The target is the N-terminal SAM-like domain of a phage integrase from Geodermatophilus.

Target sequence: MTVAAWSEQWLAAQTGIKPSTRYRYGSLLRTHVLPLWGRYRLADVTHAEVAAWVASLRSKASAPSTVRQAHRVFSLLLELAVRDGRIPAIRPPAFPCRG

Starting antibody Fv, with the heavy chain (HC) and light chain (LC) each numbered sequentially: VH: EVQLVESGGGLIQPGGSLRLSCVVSGFDSFLSLESWIRQAPGKGLEWVSVIYFVNRKSYADSVKGRFTISRDSSQNTLYLQMNSLRAEDTAVYYCARYQNTKEAWGQGTLVTVSS VL: DIQMTQSPSPLSASVGDRVTITCQASQDTYKYLNWYQQKPGKAPKLLIHDFSTLQAGVPSRFSGSGSGTDFTFTISSLQPEDIATYYCQQAMDVPWTFGGGTKVEIK

Backbone model:
Amino acid sequence: MTVAAWSEQWLAAQTGIKPSTRYRYGSLLRTHVLPLWGRYRLADVTHAEVAAWVASLRSKASAPSTVRQAHRVFSLLLELAVRDGRIPAIRPPAFPCRG
Amino acid sequence: EVQLVESGGGLIQPGGSLRLSCVVSGFDSFLSLESWIRQAPGKGLEWVSVIYFVNRKSYADSVKGRFTISRDSSQNTLYLQMNSLRAEDTAVYYCARYQNTKEAWGQGTLVTVSS
Amino acid sequence: DIQMTQSPSPLSASVGDRVTITCQASQDTYKYLNWYQQKPGKAPKLLIHDFSTLQAGVPSRFSGSGSGTDFTFTISSLQPEDIATYYCQQAMDVPWTFGGGTKVEIK
Repeated sequence: MTVAAWSEQWLAAQTGIKPSTRYRYGSLLRTHVLPLWGRYRLADVTHAEVAAWVASLRSKASAPSTVRQAHRVFSLLLELAVRDGRIPAIRPPAFPCRG
Repeated sequence: EVQLVESGGGLIQPGGSLRLSCVVSGFDSFLSLESWIRQAPGKGLEWVSVIYFVNRKSYADSVKGRFTISRDSSQNTLYLQMNSLRAEDTAVYYCARYQNTKEAWGQGTLVTVSS
Repeated sequence: DIQMTQSPSPLSASVGDRVTITCQASQDTYKYLNWYQQKPGKAPKLLIHDFSTLQAGVPSRFSGSGSGTDFTFTISSLQPEDIATYYCQQAMDVPWTFGGGTKVEIK
């Protein structure tokens, strides 16, 4: 199962969130996550790769809040994948706190 | 612009081995995927293998255990090692790079497996 | 594996005609479908990704539509340089399977 396929199932499973939040999750996935990750197998995503991705978003002058939100949405879909037993307990690193 | 050039094709007997090379020139390879895709003469396209930025790999069932994709980052070169070749492996082999919704292909190299 | 069935194959049309090619997937691909053009003796070229988004430099006469299992590729006014074989490809799951292709010829 690719990240793209899982993201569709994950987004459909978000039944308890506001419509505006669902729209924002979809936008973040389409704009920032899926162009780079969509073809990856879900089981092949590593902590090191996600960290490198976050660093890349920062170096490309993406707004810091957008970087955090894209990272958060990707983390949420991976957390559900772990909880549902689709992948081992692999989690993207927490977004570093900056003072 | 990204350019890809395949080499190493040729005529080989069944059971033989052959290594294809793909030299990739151009831009930033961050989070890119490189693939081999083949096309038998007069037939359609068949995905063969992919290697991800951190060297994770996947293969079509038809080549699994016989073909190995690899990369030499210092030479910007992608490889396909083909062992235990069969007549049905006869095809033009293309390499391709996908990155950030863009995809570039080489011009292909012909592999003919015939006794 | 997700099988992709493409029709028609082949297709003959006149310059200026509207050309329509369909692609049907054996499983839901949502919107993760690509269209390629392959001219004789050349490598395939990606024209459309995510079912409807044109690659840079692709003429606006090319378009894609559909969702789920049923997708359509359209050339609004066929030009002589559009003689090629067109392939769909699902990008939802590995192996990334291609349709059988549609060879477009000018009458």

All structures and binding effects described here are computed predictions, and none has been measured in an experiment.

What does HC R56->F do, given that the arginine lies against target D44, forming a salt bridge with it and a hydrogen bond to its backbone?

Predicted affinity decreases, so the starting design remains the parent. The new complex cannot be placed reliably, but a phenyl ring offers neither charge nor a hydrogen-bond donor, which probably suits this acidic site poorly.

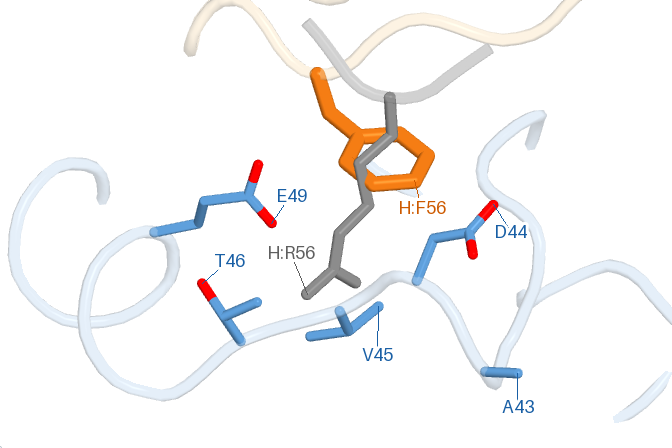
HC R56->F near target D44 and E49, with the old side chain in gray, the new one in orange and target residues in blue. Each close-up shows one of several predicted models, with close polar atoms joined by dashes; the discussion ignores those that don't recur across predictions.

What about HC R56->K + LC A91->T, which replaces the same arginine and an alanine that only grazes target R39?

This design is expected to be a stronger binder and becomes the parent. HC K56 rests against target D44 without the arginine's polar bonds, LC T91 packs against target R39, and LC V94 leaves target R41. Keeping a positive charge while adding packing may explain the gain, though neither change can be credited alone.

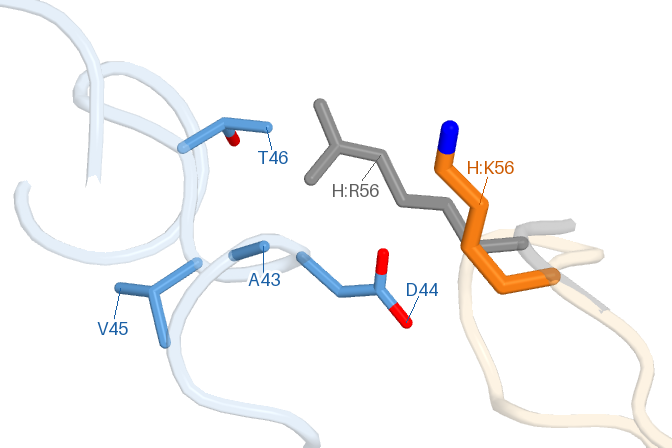
HC R56->K beside target A43, D44, V45 and T46.

How does HC Y98->M + LC V94->P fare, when the tyrosine lies against target R39 and the valine has no lasting contact?

The modelled interface deteriorates sharply, and both changes are dropped. No dependable pose emerges. Losing an aromatic ring beside the target's arginine is a plausible cost, but the proline could also contribute.

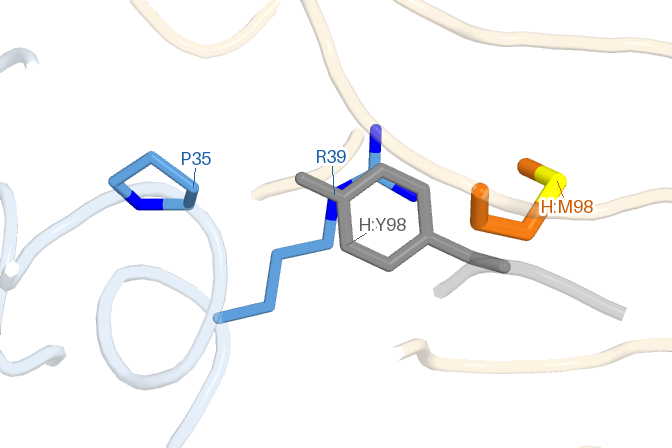
HC Y98->M with target P35 and R39.

HC S32 only brushes target Y40, so what follows from HC S32->D?

Predicted affinity decreases greatly, and the serine stays. The structure is too uncertain to show why, although a carboxylate may be hard to accommodate where it is partly shielded from water.

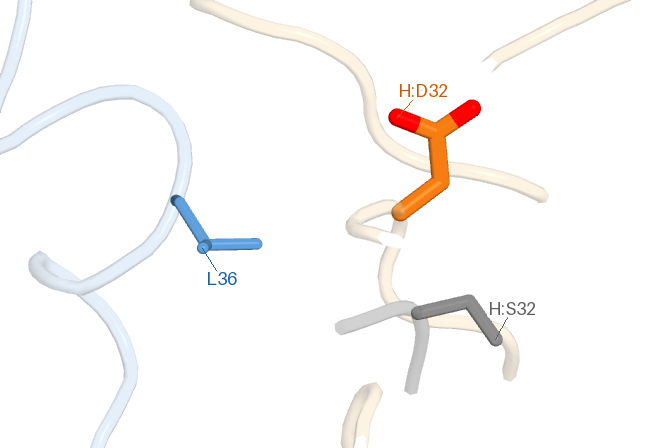
HC S32->D near target L36.

What happens with HC L31->P + LC V94->P, replacing a leucine that sits against target L36 and W37 and a valine with no steady partner?

The pair is expected to reduce affinity and is not kept. HC P31 touches target L36 and S56, while LC P94 meets target R41 through packing and a backbone hydrogen bond. Other contacts form, including a salt bridge from HC K56 to target D44, but HC F30 loses target A52 and W53. The disturbed hydrophobic packing may outweigh the gains.

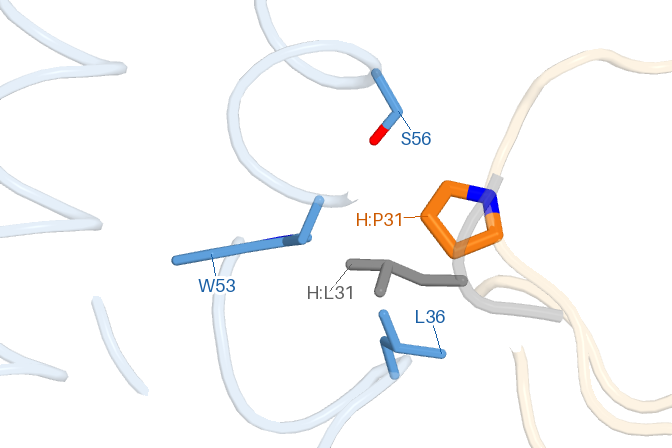
HC L31->P with target L36, W53 and S56, the parent overlaid on the new pose.

And if that leucine, against target L36 and W37, changes alone through HC L31->N?

The design is expected to be a weaker binder, so the parent stands. HC N31 keeps target L36 but not W37, HC F30 loses target A52, and HC N100 loses target L36. New LC contacts with target T2, Q9 and R41 apparently do not compensate, suggesting that this patch favors leucine's nonpolar bulk.

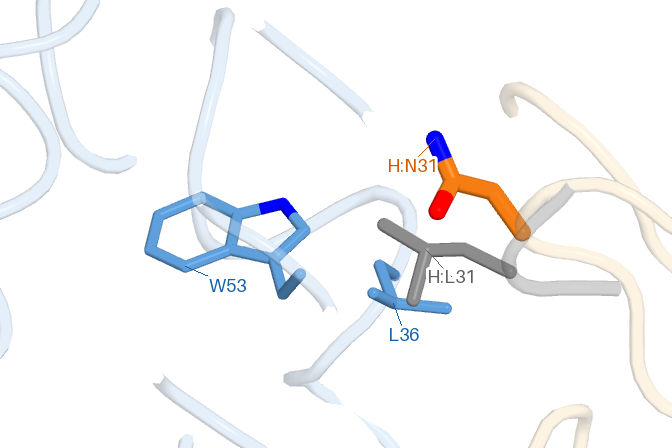
HC L31->N with target L36 and W53, the parent overlaid on the new pose.

What comes of HC V54->T, where the valine rests against target E49?

Predicted affinity increases, and this becomes the parent. HC T54 touches target Y40 as well as E49, and hydrogen bonds appear from the HC S32 backbone to target Y40 and from HC S58 to target R41. Threonine keeps valine's branched shape while adding a hydroxyl, probably a better match for these polar neighbors.

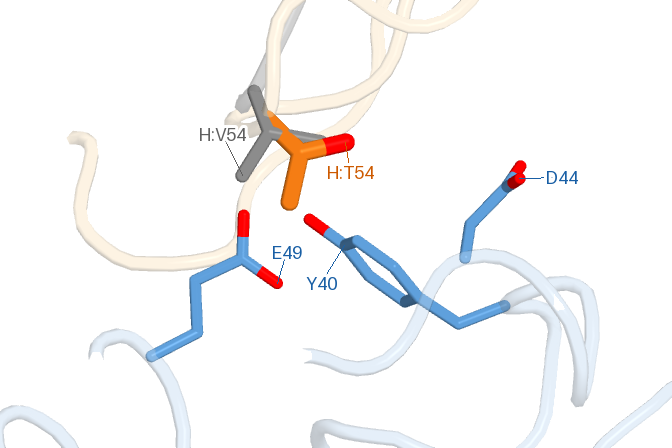
HC V54->T among target Y40, D44 and E49.

How does HC T54->N + LC M92->T compare, given that the threonine contacts target Y40 and E49, while the methionine touches target A5 and bonds through its backbone to target T2?

Predicted affinity is about the same, and the parent is retained. HC N54 hydrogen-bonds to target E49 and the D44 backbone, but it and the HC L31 and S32 backbones lose their links to target Y40. LC T92 keeps the bond to target T2 without reaching A5. Gains and losses may roughly cancel.

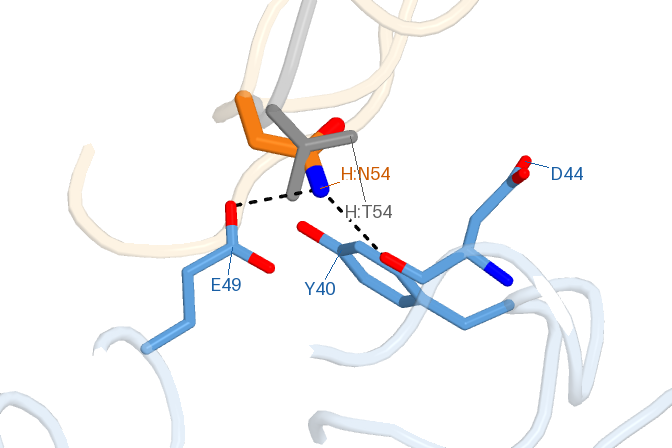
HC T54->N among target Y40, D44 and E49.

What is the effect of LC Y30->S, at a tyrosine lying against target E8?

It is expected to reduce affinity, so the tyrosine remains. The serine hydrogen-bonds to target E8, but HC Y98 loses its bond to the target P35 backbone and LC T91 loses target R39. A small polar group seems an incomplete substitute for the broad ring.

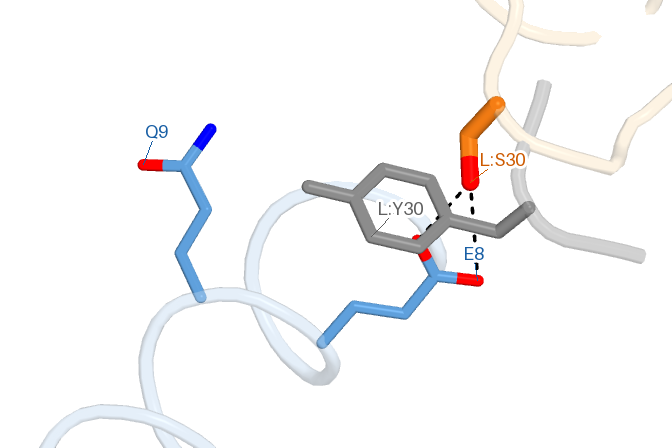
LC Y30->S beside target E8 and Q9.

HC Y52 packs against target Y40 and hydrogen-bonds to the target R39 backbone, so how does HC Y52->R turn out?

The design is expected to be a much weaker binder and is set aside. With no trustworthy pose, the reason is conjecture: the change removes an aromatic contact and may bring a positive charge close to target R39 and R41.

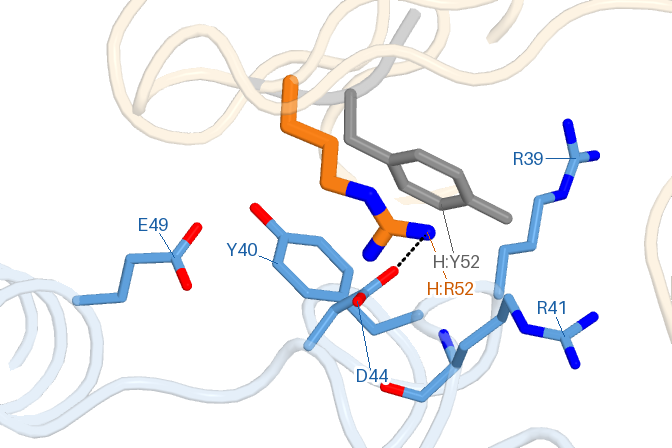
HC Y52->R with target R39, Y40, R41, D44 and E49.

What does HC Y98->W do, where the tyrosine leans on target R39 and hydrogen-bonds to the target P35 backbone?

The modelled interface deteriorates, leaving the parent in place. Tryptophan still meets target R39, but the bond to target P35 disappears, as do those from HC N100 to target P35 and HC S58 to target R41. The site appears to favor tyrosine's particular size and hydroxyl.

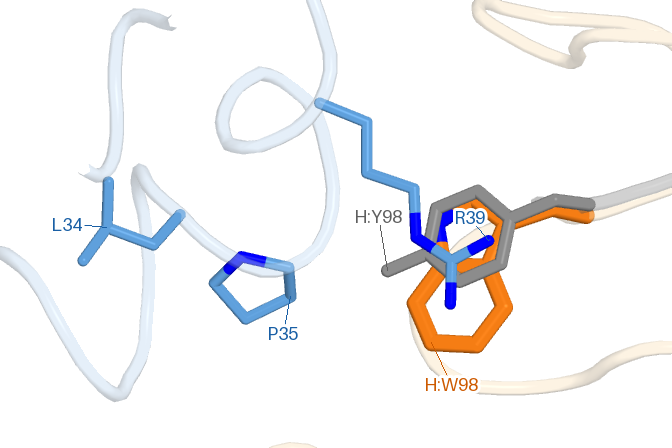
HC Y98->W with target L34, P35 and R39.

What about LC W96->E, at a tryptophan that lies against target R39?

The change is expected to enhance affinity and is carried forward. LC E96 forms a salt bridge with target R39, which already pairs with HC E103. Matching the arginine's charge seems worth more than the ring contact, even though HC Y52 and N100 lose hydrogen bonds to the target backbone at R39 and P35, respectively.

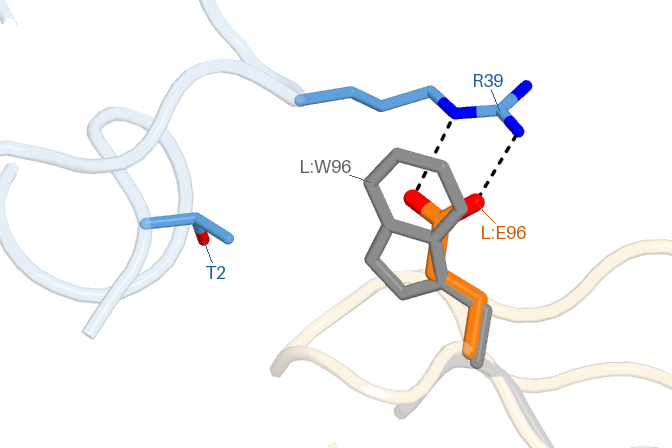
LC W96->E with target T2 and R39.

How does LC Y30->L affect the design, with the tyrosine still resting on target E8?

Predicted affinity decreases steeply, and the change is discarded. Leucine also touches target E8, and the only contact lost is between HC F30 and target A52, so the contacts do not explain a drop this large. Together with the serine result, it suggests a preference for tyrosine here.

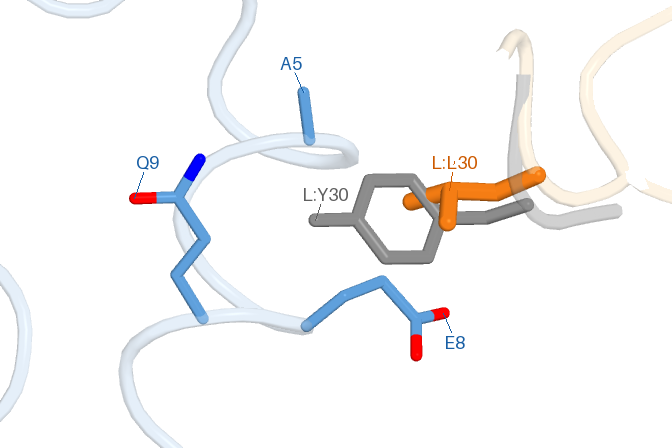
LC Y30->L near target A5, E8 and Q9.

What follows from HC T101->I, where the threonine sits against target P35?

The modelled interface is essentially unchanged, and the parent keeps its threonine. Isoleucine makes the same contact, so neither the hydroxyl nor the extra nonpolar bulk appears to matter much.

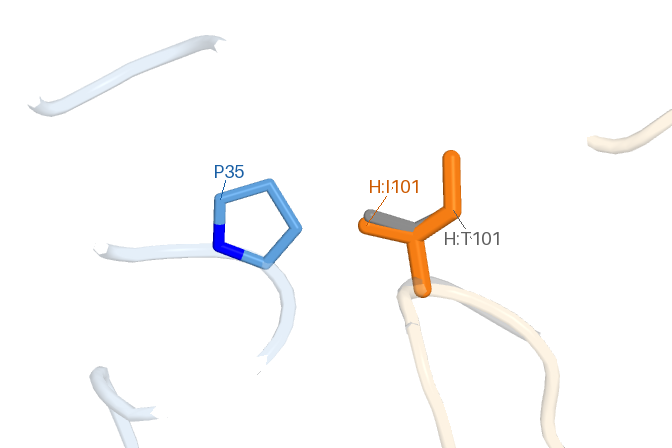
HC T101->I beside target P35.

And HC N100->G, at an asparagine in contact with target L36?

This design is expected to be a weaker binder and is not adopted. Glycine only skims target P35, and the binder shifts. HC F53 gains target L36 and W37, while HC F30 loses target A52 and W53 and HC L31 loses target W37. Removing the side chain may loosen the loop and unsettle the neighboring packing.

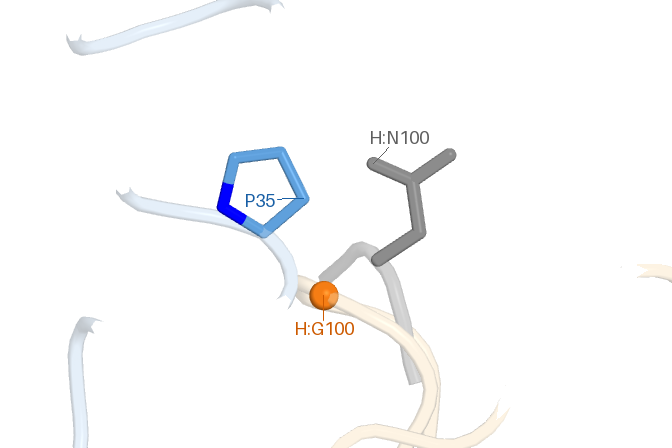
HC N100->G near target P35, the parent overlaid on the new pose.

What results from HC L31->N + LC M92->Y, when the leucine contacts target L36, W37 and Y40, and the methionine contacts target A5 and T2?

The pair is expected to reduce affinity greatly, and the parent stands. LC Y92 preserves the methionine's contacts, whereas HC N31 keeps only target L36. Backbone hydrogen bonds from HC positions 31, 32 and 53 to target Y40 vanish, and HC F30 leaves target W53, although HC K56 gains polar bonds to target D44 and E49. Losing the leucine probably hurts again, but the tyrosine's share cannot be separated.

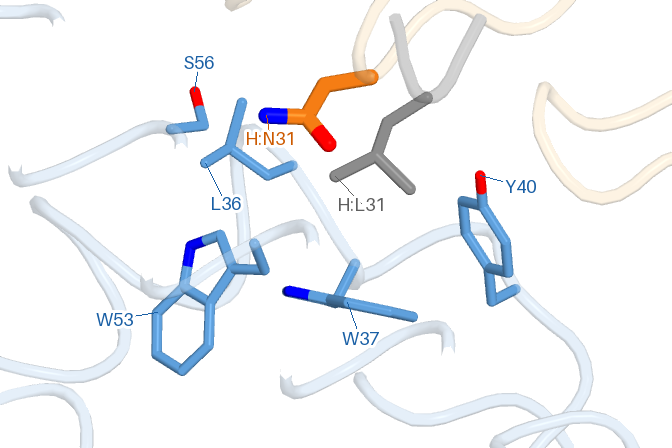
HC L31->N with target L36, W37, Y40, W53 and S56.

Which design comes out best overall?

It carries HC V54->T + HC R56->K + LC A91->T + LC W96->E. It is expected to be a much stronger binder than the starting design, although its interface is modelled with only moderate confidence.

Final sequence: VH: EVQLVESGGGLIQPGGSLRLSCVVSGFDSFLSLESWIRQAPGKGLEWVSVIYFTNKKSYADSVKGRFTISRDSSQNTLYLQMNSLRAEDTAVYYCARYQNTKEAWGQGTLVTVSS VL: DIQMTQSPSPLSASVGDRVTITCQASQDTYKYLNWYQQKPGKAPKLLIHDFSTLQAGVPSRFSGSGSGTDFTFTISSLQPEDIATYYCQQTMDVPETFGGGTKVEIK

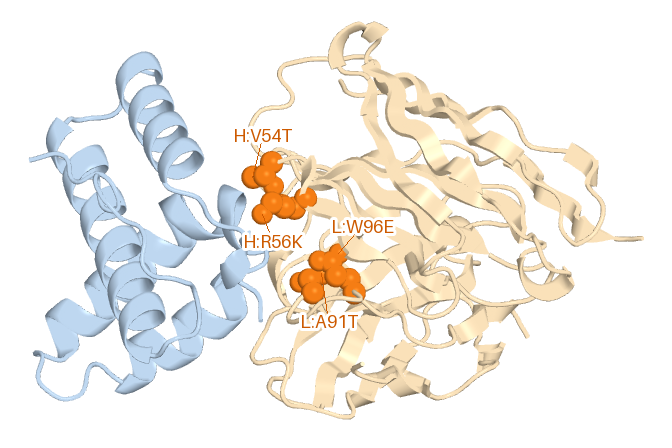
The final complex, with the target in pale blue, the binder in pale orange and side chains that differ from the start as orange spheres.

What does this target want from a binder?

The predictions favor surrounding target R39 with acidic side chains at LC E96 and HC E103, supported by packing from HC L33, HC Y98 and LC T91. They also favor nonpolar bulk at HC F30 and L31, covering target L36, W37, A52 and W53, with nearby backbone groups bonding to target Y40. Near target E49 and D44, they favor a small polar residue at HC 54 and probably a positive one at HC 56, although the lysine's gain is seen only alongside LC T91. Tyrosine is preferred to every replacement tried at HC 52, HC 98 and LC 30, whereas HC 101 accepts threonine or isoleucine.

The predictions argue against replacing those tyrosines, and against proline or asparagine at HC 31, aspartate at HC 32, phenylalanine at HC 56 and glycine at HC 100. New hydrogen bonds do not reliably raise predicted affinity when existing packing is lost along the way.